# Mutating a nanobody against a YCII-related protein

The target, a YCII-related domain-containing protein from Emcibacteraceae (possibly one domain of it): MNRYEVAIYNEAVRQAYAEGKKHPNYDKAWGDLRYLEVEAESEEDALRIVEKHHPPRHGFIIGDIMLLKEFID

The starting binder, a 125-residue nanobody: QVQLQESGGGLVQAGGSLRLSCAASGRTSSLRAVGWFRQAPGKEREFVATIILDDGSTYYTDSVKGRFTISRDNAKNTVYLQMNSLKPDDTAVYYCAATHSATYKWNPKEIRIYWGQGTQVTVSS

A model of the two together, with the target as the first chain:
């Protein structure tokens, strides 16, 4: 198990707010970069976990992924 | 890290074809999109095409639609740009790019972009 940091934001939320609107499903804070910590076996697994809850089709954009710590067990 | 290596560039007559390749190595399993950009002398680098790796969706800039096709070989971590009906205006250094997000909007302030070193394409009249 490794610990990863995934930078993420929602482009659809950002665009809605820029147009003076609200997004029907996600609050305004999702329009800004947010950093999620994820425990996973690999970068691919970490992104798969994040994308399950924050799917690209809902406007989520992965900015970067960084390994924070290996072998956290 | 991710390393990208372009190949397949060269000199070709107008109306001709070239196929560019982009081979990815390193930690490639977390990549979600690959694209091609080009830069002509004295101009800014411009978007050409993107392929979204998980579903195969493709996106093109208007000036290449119907002439260029981006594709991939899943088994070899290789992305191709088939360039047909080439015009002198297509002359540029072509760069492969990759990122961790399934996006065709390549905003460098918001996403990490891995770049190749570029391959020259020259189209003579």
């Amino acid at each position: 198990m490794n610990r990863y940091e995934v930078a993420i934001y929602n482009e659809a939320v950002r665009q809605a707010y820029a147009e003076g609107k609200k997004h029907p499903n996600y609050d305004k804070a999702w329009g800004d970069l947010r950093y999620l910590e994820v425990e996973a076996e690999s970068e691919e697994d970490a992104l798969r976990i994040v994308e399950k809850h924050h799917p690209p089709r809902h406007g989520f954009i992965i900015g970067d992924i960084m390994l924070l710590k290996e072998f956290i067990d | 890290q991710v390393q990208l290596q372009e190949s397949g560039g060269g000199l070709v007559q107008a109306g001709g074809s070239l196929r560019l390749s982009c081979a990815a190595s390193g930690r490639t399993s977390s990549l979600r999109a690959v694209g091609w950009f080009r830069q002509a002398p004295g101009k800014e680098r411009e978007f050409v095409a993107t392929i979204i790796l998980d579903d195969g969706s493709t996106y093109y800039t208007d000036s290449v639609k119907g002439r260029f096709t981006i594709s991939r070989d899943n088994a070899k971590n290789t992305v191709y740009l088939q360039m047909n009906s080439l015009k002198p205006d297509d002359t540029a250094v072509y760069y492969c790019a990759a990122t961790h997000s399934a996006t065709y909007k390549w905003n460098p302030k918001e996403i990490r972009i891995y770049w190749g070193q570029g391959t020259q394409v020259t189209v003579s009249s």

The target site takes in helix residues Glu11, Arg14, Gln15, Glu43, Glu44, Leu47 and Glu51, strand residues Tyr9, Ile61, Ile62, Gly63, Asp64 and Ile65, and loop residues Leu33 and Pro56.

Every structure and change in binding here is computed, not measured. Mutations fall in the nanobody's binding loops, CDR1 to CDR3, numbered sequentially rather than by an antibody scheme. Each candidate is made from and compared with the baseline, the best design so far. That is initially the starting binder, which has no reliable placement on the target.

## Arginine 27 to asparagine, serine 29 to tryptophan

Does the Asn27/Trp29 pair raise predicted binding? It doesn't; it lowers it. CDR1 loses a positive charge and gains a bulky ring. Neither version docks reliably, so no contact explains the drop, and the baseline stays.

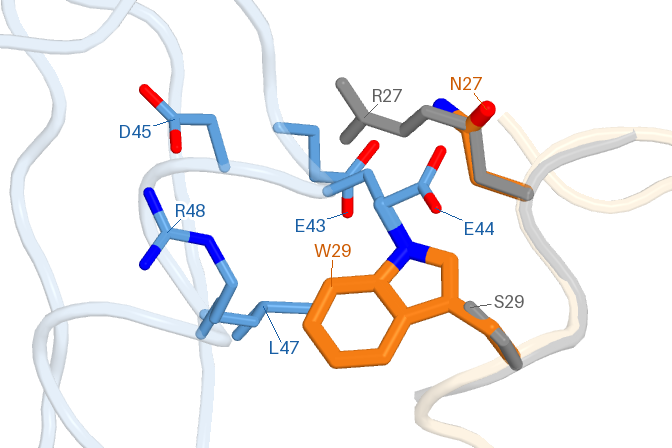
Trp29 and Asn27 near target Glu43, Glu44 and Leu47, with the old binder overlaid: old side chains gray, new ones orange, target residues blue. The close-ups each come from a single predicted structure, whose polar contacts are dashed; the text follows the consensus of the predictions, so the two can differ.

## Arginine 32 to lysine, alanine 102 to leucine

Is the Lys32/Leu102 candidate predicted to bind worse than the baseline? Yes, worse. CDR1 keeps its charge and CDR3 gains a larger hydrophobic group, but the binder's placement remains uncertain. Both mutations are dropped.

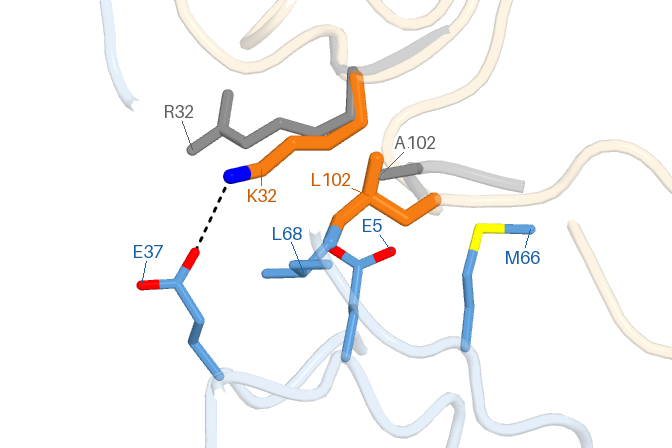
Lys32 and Leu102, old binder overlaid, with target Glu5, Glu37, Met66 and Leu68.

## Alanine 102 to tyrosine, arginine 112 to histidine

What happens to predicted binding with Tyr102 and His112? It likely goes down. CDR3 gains two rings and gives up a dependable positive charge. With no settled pose to interpret, the cause is unknown, and the pair is discarded.

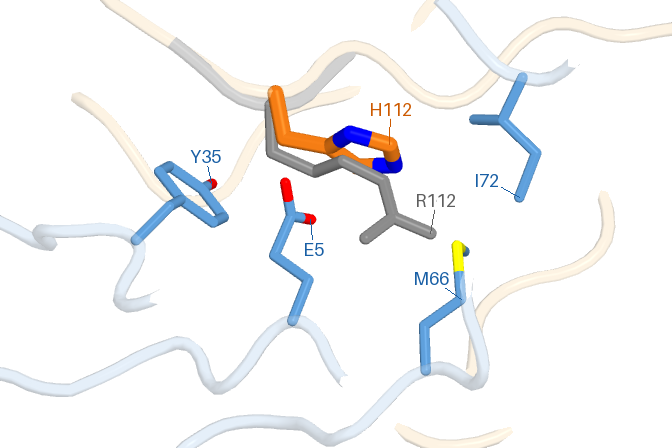
His112, old binder overlaid, with target Glu5, Tyr35, Met66 and Ile72.

## Arginine 32 to tyrosine, arginine 112 to aspartate

Could you tell me whether Tyr32 and Asp112 improve affinity? No, predicted affinity drops, and neither is kept. Removing two arginines and adding an acid may suit an acidic target poorly, but there are no trustworthy contacts to confirm this.

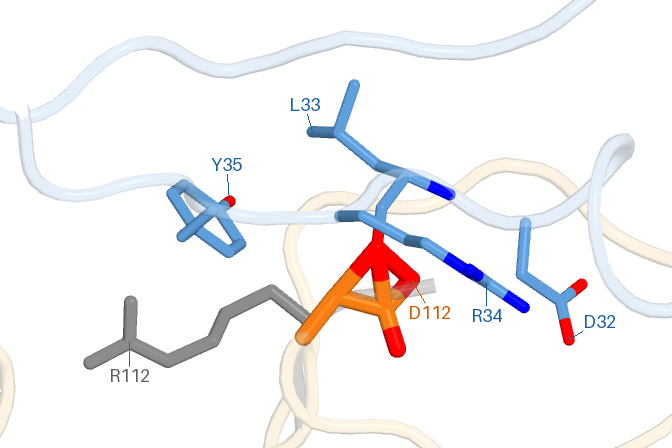
Asp112, old binder overlaid, with target Asp32, Leu33, Arg34 and Tyr35.

## Serine 30 to glutamate, lysine 105 to valine

Do Glu30 and Val105 reduce predicted affinity? Yes, they reduce it. The CDR1 and CDR3 mutations both make the binder more negative, and it still finds no definite position. The baseline stands.

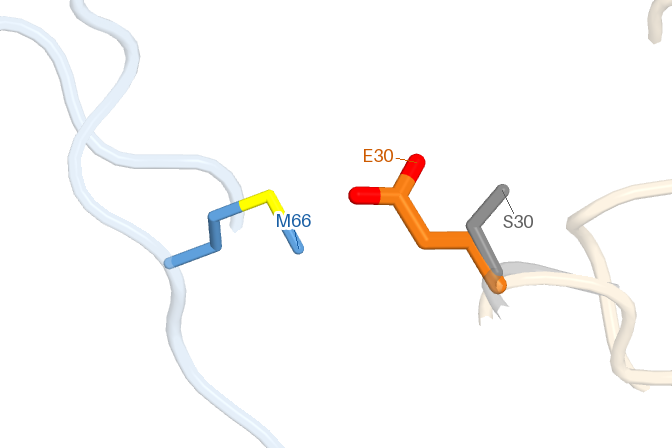
Glu30, old binder overlaid, with target Met66.

## Arginine 27 to lysine, serine 29 to tyrosine

Would Lys27 and Tyr29 be worth keeping? No, predicted binding declines. This time CDR1 retains its charge while gaining a ring, yet the docking stays too uncertain to show why it fares worse.

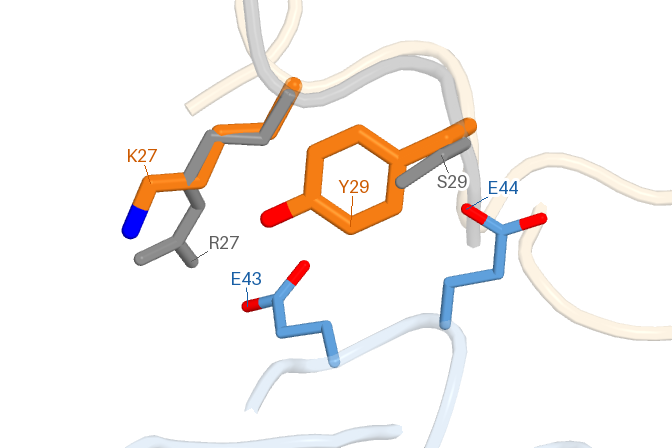
Tyr29 and Lys27 with target Glu43 and Glu44.

## Arginine 32 to alanine, arginine 112 to histidine

Does the Ala32/His112 pair raise predicted binding? It doesn't; it lowers it. CDR1 and CDR3 each lose a long, positive side chain. No dependable interface emerges, and the pair is set aside.

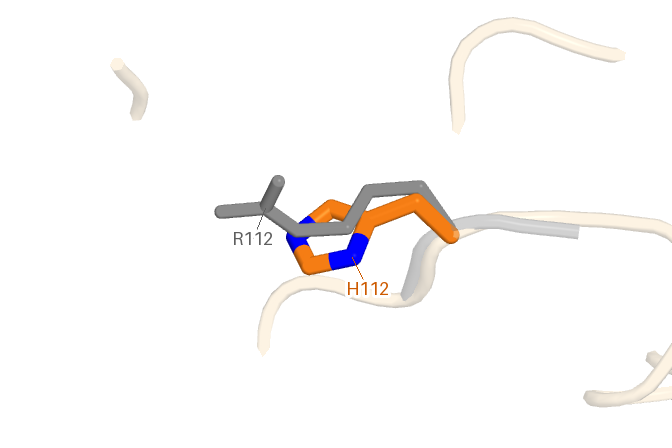
His112, old binder overlaid, with no target residue close enough to draw.

## Histidine 100 to arginine, glutamate 110 to leucine

Is the Arg100/Leu110 candidate predicted to bind worse than the baseline? Yes, worse, so it is dropped. CDR3 becomes more positive without acquiring a reliable pose, which suggests that opposing the target's net charge is not enough.

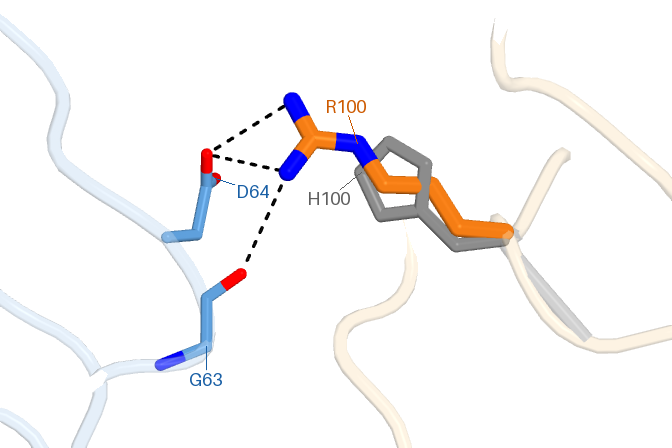
Arg100, old binder overlaid, with target Gly63 and Asp64.

## Serine 30 to glycine, histidine 100 to tyrosine

What happens to predicted binding with Gly30 and Tyr100? It likely goes down. CDR1 becomes more flexible and CDR3 takes a larger ring, but the unresolved placement offers no explanation. Neither mutation is retained.

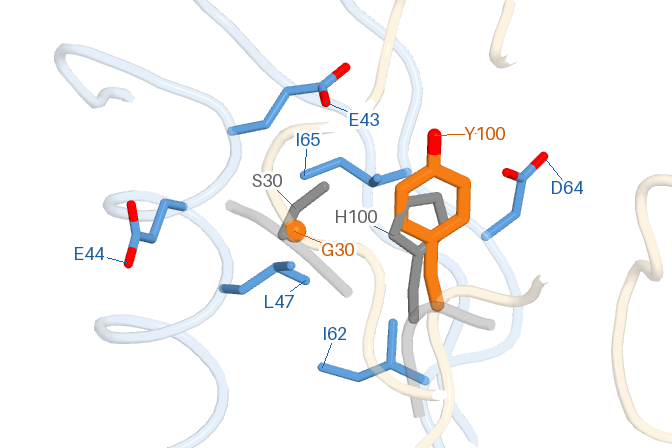
Tyr100 and Gly30 with target Glu43, Glu44, Leu47, Ile62, Asp64 and Ile65.

## Serine 29 to glycine, isoleucine 111 to aspartate

Could you tell me whether Gly29 and Asp111 improve affinity? No, predicted affinity drops. CDR1 loses a hydroxyl, and CDR3 trades a hydrophobic group for an acid. Contacts remain undefined, and the baseline holds.

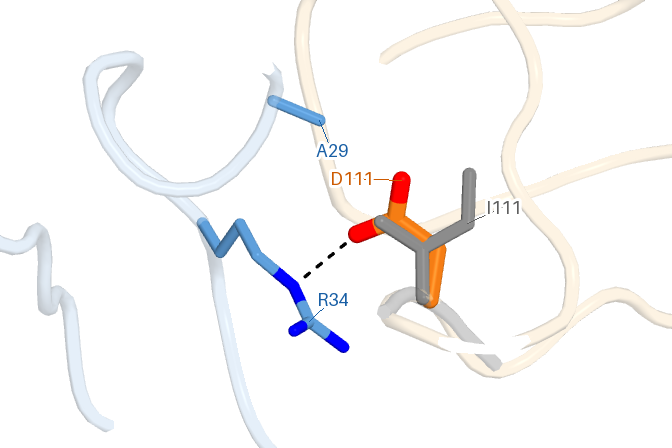
Asp111, old binder overlaid, with target Ala29 and Arg34.

## Arginine 27 to lysine, glutamate 110 to aspartate

Do Lys27 and Asp110 reduce predicted affinity? Yes, they reduce it. These CDR1 and CDR3 mutations preserve charge while shortening reach. Neither design has a credible pose to account for the difference, and the pair is rejected.

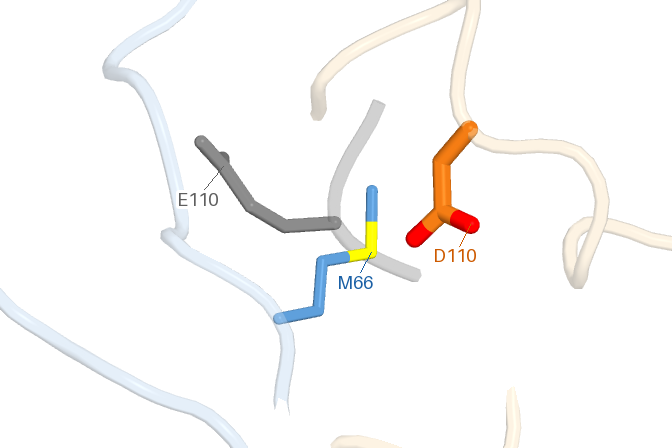
Asp110, old binder overlaid, with target Met66.

## Serine 30 to threonine, aspartate 54 to isoleucine

Would Thr30 and Ile54 be worth keeping? Yes, predicted binding improves, and this candidate becomes the baseline.

The binder now docks in a well-defined way. In CDR1, Thr30 nestles against the target's Glu43, Glu44, Leu47 and Ile65, where its extra methyl group plausibly suits the two hydrophobic side chains. In CDR2, Ile54 makes no lasting target contact, though removing an acid may ease repulsion. Because the mutations arrive together, neither can take sole credit.

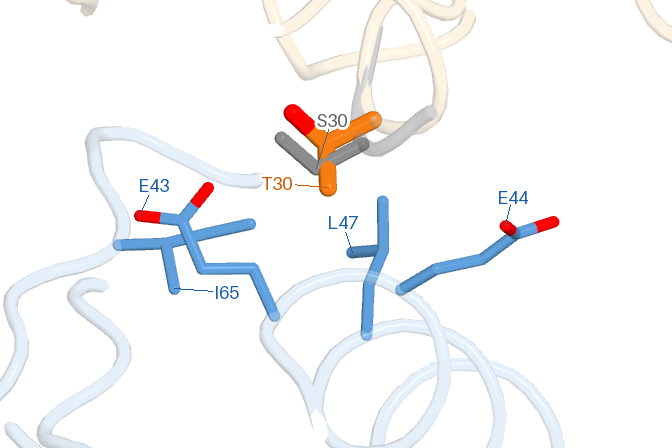
Thr30 with target Glu43, Glu44, Leu47 and Ile65.

## Lysine 105 to threonine, lysine 109 to isoleucine

Does the Thr105/Ile109 pair raise predicted binding? It doesn't; it lowers it, and the baseline stays.

In CDR3, Lys105 only grazes the target's Glu11 and Gln15, whereas Thr105 forms a hydrogen bond with Glu11. Position 109 has no stable target contact in either form. The contacts alone don't explain the decline; losing two positive charges near an acidic target may outweigh the new bond.

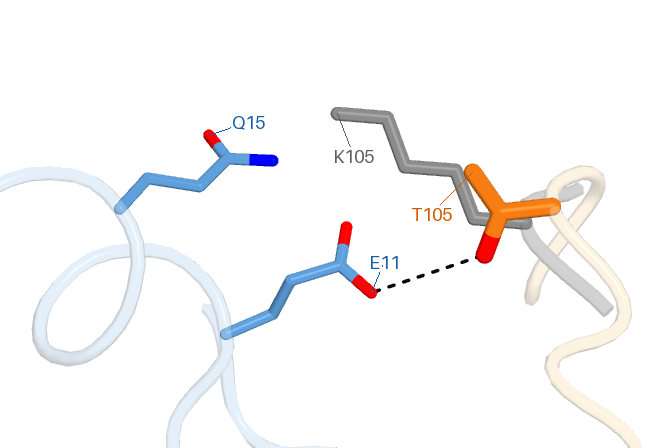
Thr105 with target Glu11 and Gln15.

## Arginine 27 to glutamine, arginine 112 to tyrosine

Is the Gln27/Tyr112 candidate predicted to bind worse than the baseline? Yes, far worse, and it is discarded.

In the baseline, Arg27 of CDR1 forms a salt bridge with the target's Glu43. Arg112 of CDR3 lies against the target's Asp64, forms a salt bridge with it, and makes a backbone-to-backbone hydrogen bond with Gly63. Neutral replacements cannot supply either bridge, and the candidate no longer docks reliably. Losing both anchors is a plausible cause, though their shares are unknown.

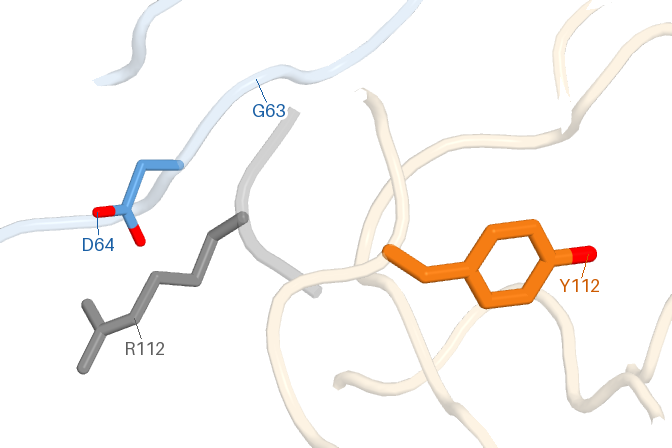
Tyr112, laid onto the earlier pose, with target Gly63 and Asp64.

## Serine 101 to glycine, arginine 112 to lysine

What happens to predicted binding with Gly101 and Lys112? It likely goes up, by a large margin. Both CDR3 mutations join the baseline.

Ser101 rests on the target's Ile61 and Ile62 and hydrogen-bonds to the Ile62 backbone. Gly101 instead makes a backbone-to-backbone bond with Ile62, perhaps because lacking a side chain lets the loop approach the strand closely. Lys112 keeps the backbone bond to the target's Gly63 and the packing against Asp64, but not the salt bridge, so that bridge appears dispensable here.

Elsewhere, the binder's Ile54 gains contact with the target's Pro56 as Ala102 loses it. Binder Thr103 gains a hydrogen bond to target Glu11, and Lys105 settles against that same glutamate. The benefit may come from this wider adjustment, and cannot be assigned to one mutation.

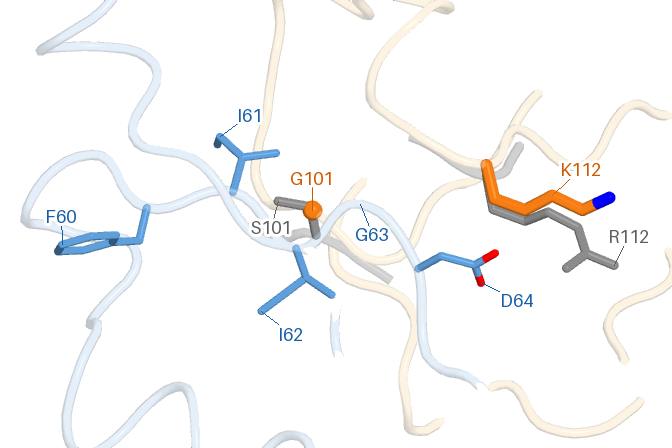
Gly101 and Lys112 with target Phe60, Ile61, Ile62, Gly63 and Asp64.

## Serine 29 to tyrosine, isoleucine 54 to glycine

Could you tell me whether Tyr29 and Gly54 improve affinity? No, predicted affinity drops, so neither is kept.

Ser29 in CDR1 both touches and hydrogen-bonds to the target's Glu44. Tyr29 keeps only the touch, perhaps because its hydroxyl sits too far out. In CDR2, Gly54 has no side chain to replace the packing of Ile54 against the target's Pro56. Either loss could contribute.

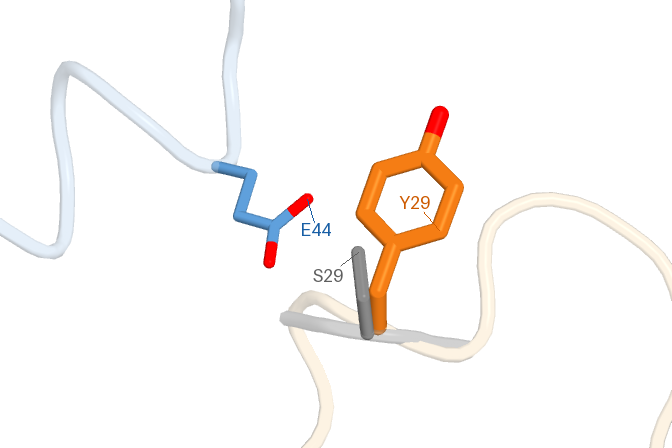
Tyr29 with target Glu44.

## Threonine 99 to glycine, isoleucine 111 to leucine

Do Gly99 and Leu111 reduce predicted affinity? No, they raise it, and this candidate becomes the baseline.

Both lie in CDR3. Position 99 has no persistent target contact before or after, so any effect is probably on loop shape. Ile111 sits against the target's Gly63, whereas Leu111 reaches Tyr9, whose aromatic ring may be a better hydrophobic partner. Meanwhile, the binder's Glu110 stops packing against target Tyr9 and Arg14, though it has a salt bridge to Arg14 in the new design. The two mutations' contributions are not separated.

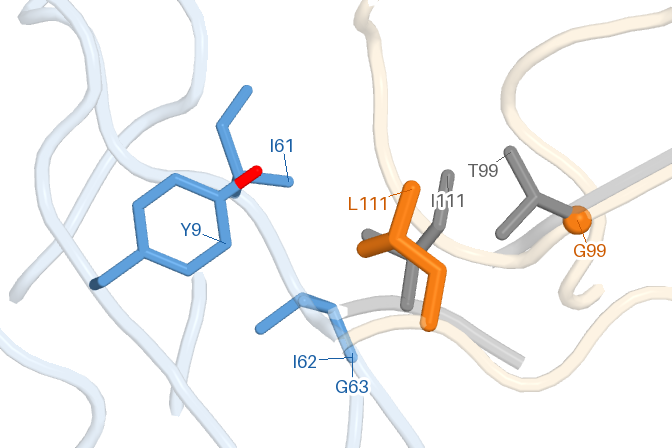
Leu111 and Gly99 with target Tyr9, Ile61, Ile62 and Gly63.

## Arginine 32 to leucine, alanine 102 to phenylalanine

Would Leu32 and Phe102 be worth keeping? No, predicted binding declines sharply, and the pose becomes unreliable.

Arg32 in CDR1 lies along the target's Leu47 and forms a salt bridge with Glu51. Leucine could offer packing, but no charge. Ala102 in CDR3 just brushes the target's Pro56 and Ile61, and a phenyl ring may be too large there. Either mutation could dislodge the binder.

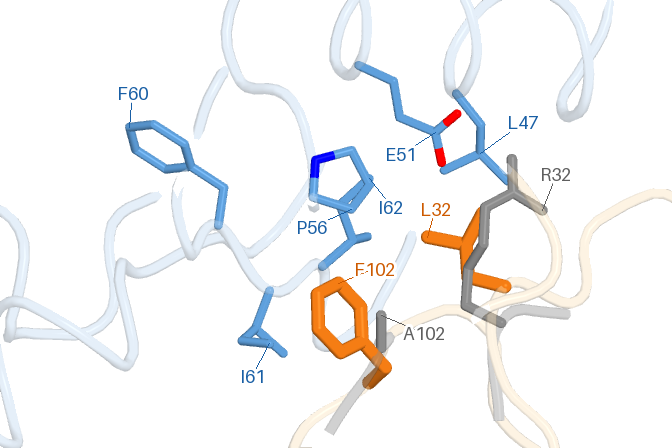
Leu32 and Phe102 with target Leu47, Glu51, Pro56, Phe60, Ile61 and Ile62.

## Glycine 101 to proline, lysine 112 to isoleucine

Does the Pro101/Ile112 pair raise predicted binding? It doesn't; it lowers it greatly, and the baseline stays.

These CDR3 positions make the backbone bonds to the target's Ile62 and Gly63, and Lys112 also leans on Asp64. Proline restricts the backbone and lacks an amide hydrogen, while isoleucine would put an uncharged, branched group beside an acid. Either may upset the pairing with the strand, and the candidate has no dependable placement.

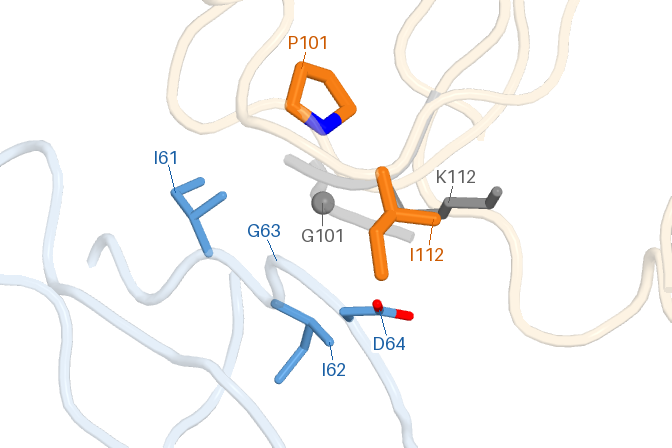
Ile112 and Pro101, laid onto the earlier pose, with target Ile61, Ile62, Gly63 and Asp64.

## The resulting nanobody

The best design overall: QVQLQESGGGLVQAGGSLRLSCAASGRTSTLRAVGWFRQAPGKEREFVATIILIDGSTYYTDSVKGRFTISRDNAKNTVYLQMNSLKPDDTAVYYCAAGHGATYKWNPKELKIYWGQGTQVTVSS

It carries Thr30, Ile54, Gly99, Gly101, Leu111 and Lys112. It is predicted to bind far better than the starting binder, with a confidently modelled interface.

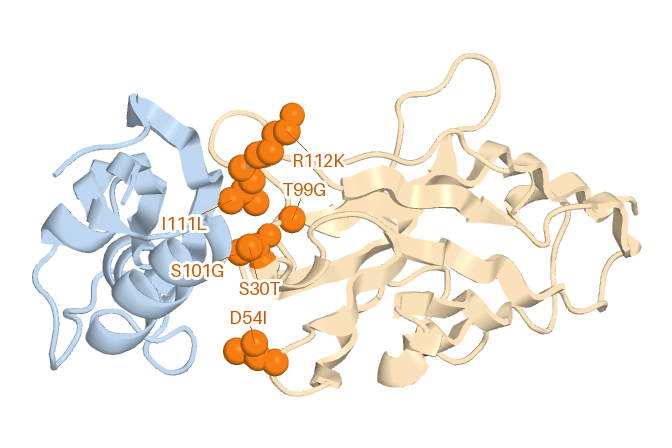
The final complex, with the target pale blue, the binder pale orange and the side chains that differ from the start as orange spheres.

## What this target wants from a binder

Along the target's strand, the predictions favor close backbone pairing: binder Gly101 with Ile62, and a long, positive residue such as Lys112 bonding to Gly63 beside Asp64. Binder His100 adds packing against target Ile62 and Ile65.

At the acidic helix, they favor positive side chains at binder positions 27 and 32 for target Glu43 and Glu51, a small hydrogen-bonding serine at 29 for Glu44, and a compact threonine at 30 against Leu47 and Ile65. At the other helix, binder Thr103 and Lys105 meet target Glu11, while binder Glu110 pairs with Arg14. Aliphatic side chains at binder positions 54 and 111 cover target Pro56 and Tyr9, and glycine at 99 accompanies the best fit.

The predictions argue against removing the binder's positive charges, placing bulky residues at 29 or 102, stripping the side chain from 54, or putting proline at 101. Every mutation was tried in a pair, so these preferences for individual positions remain inferences.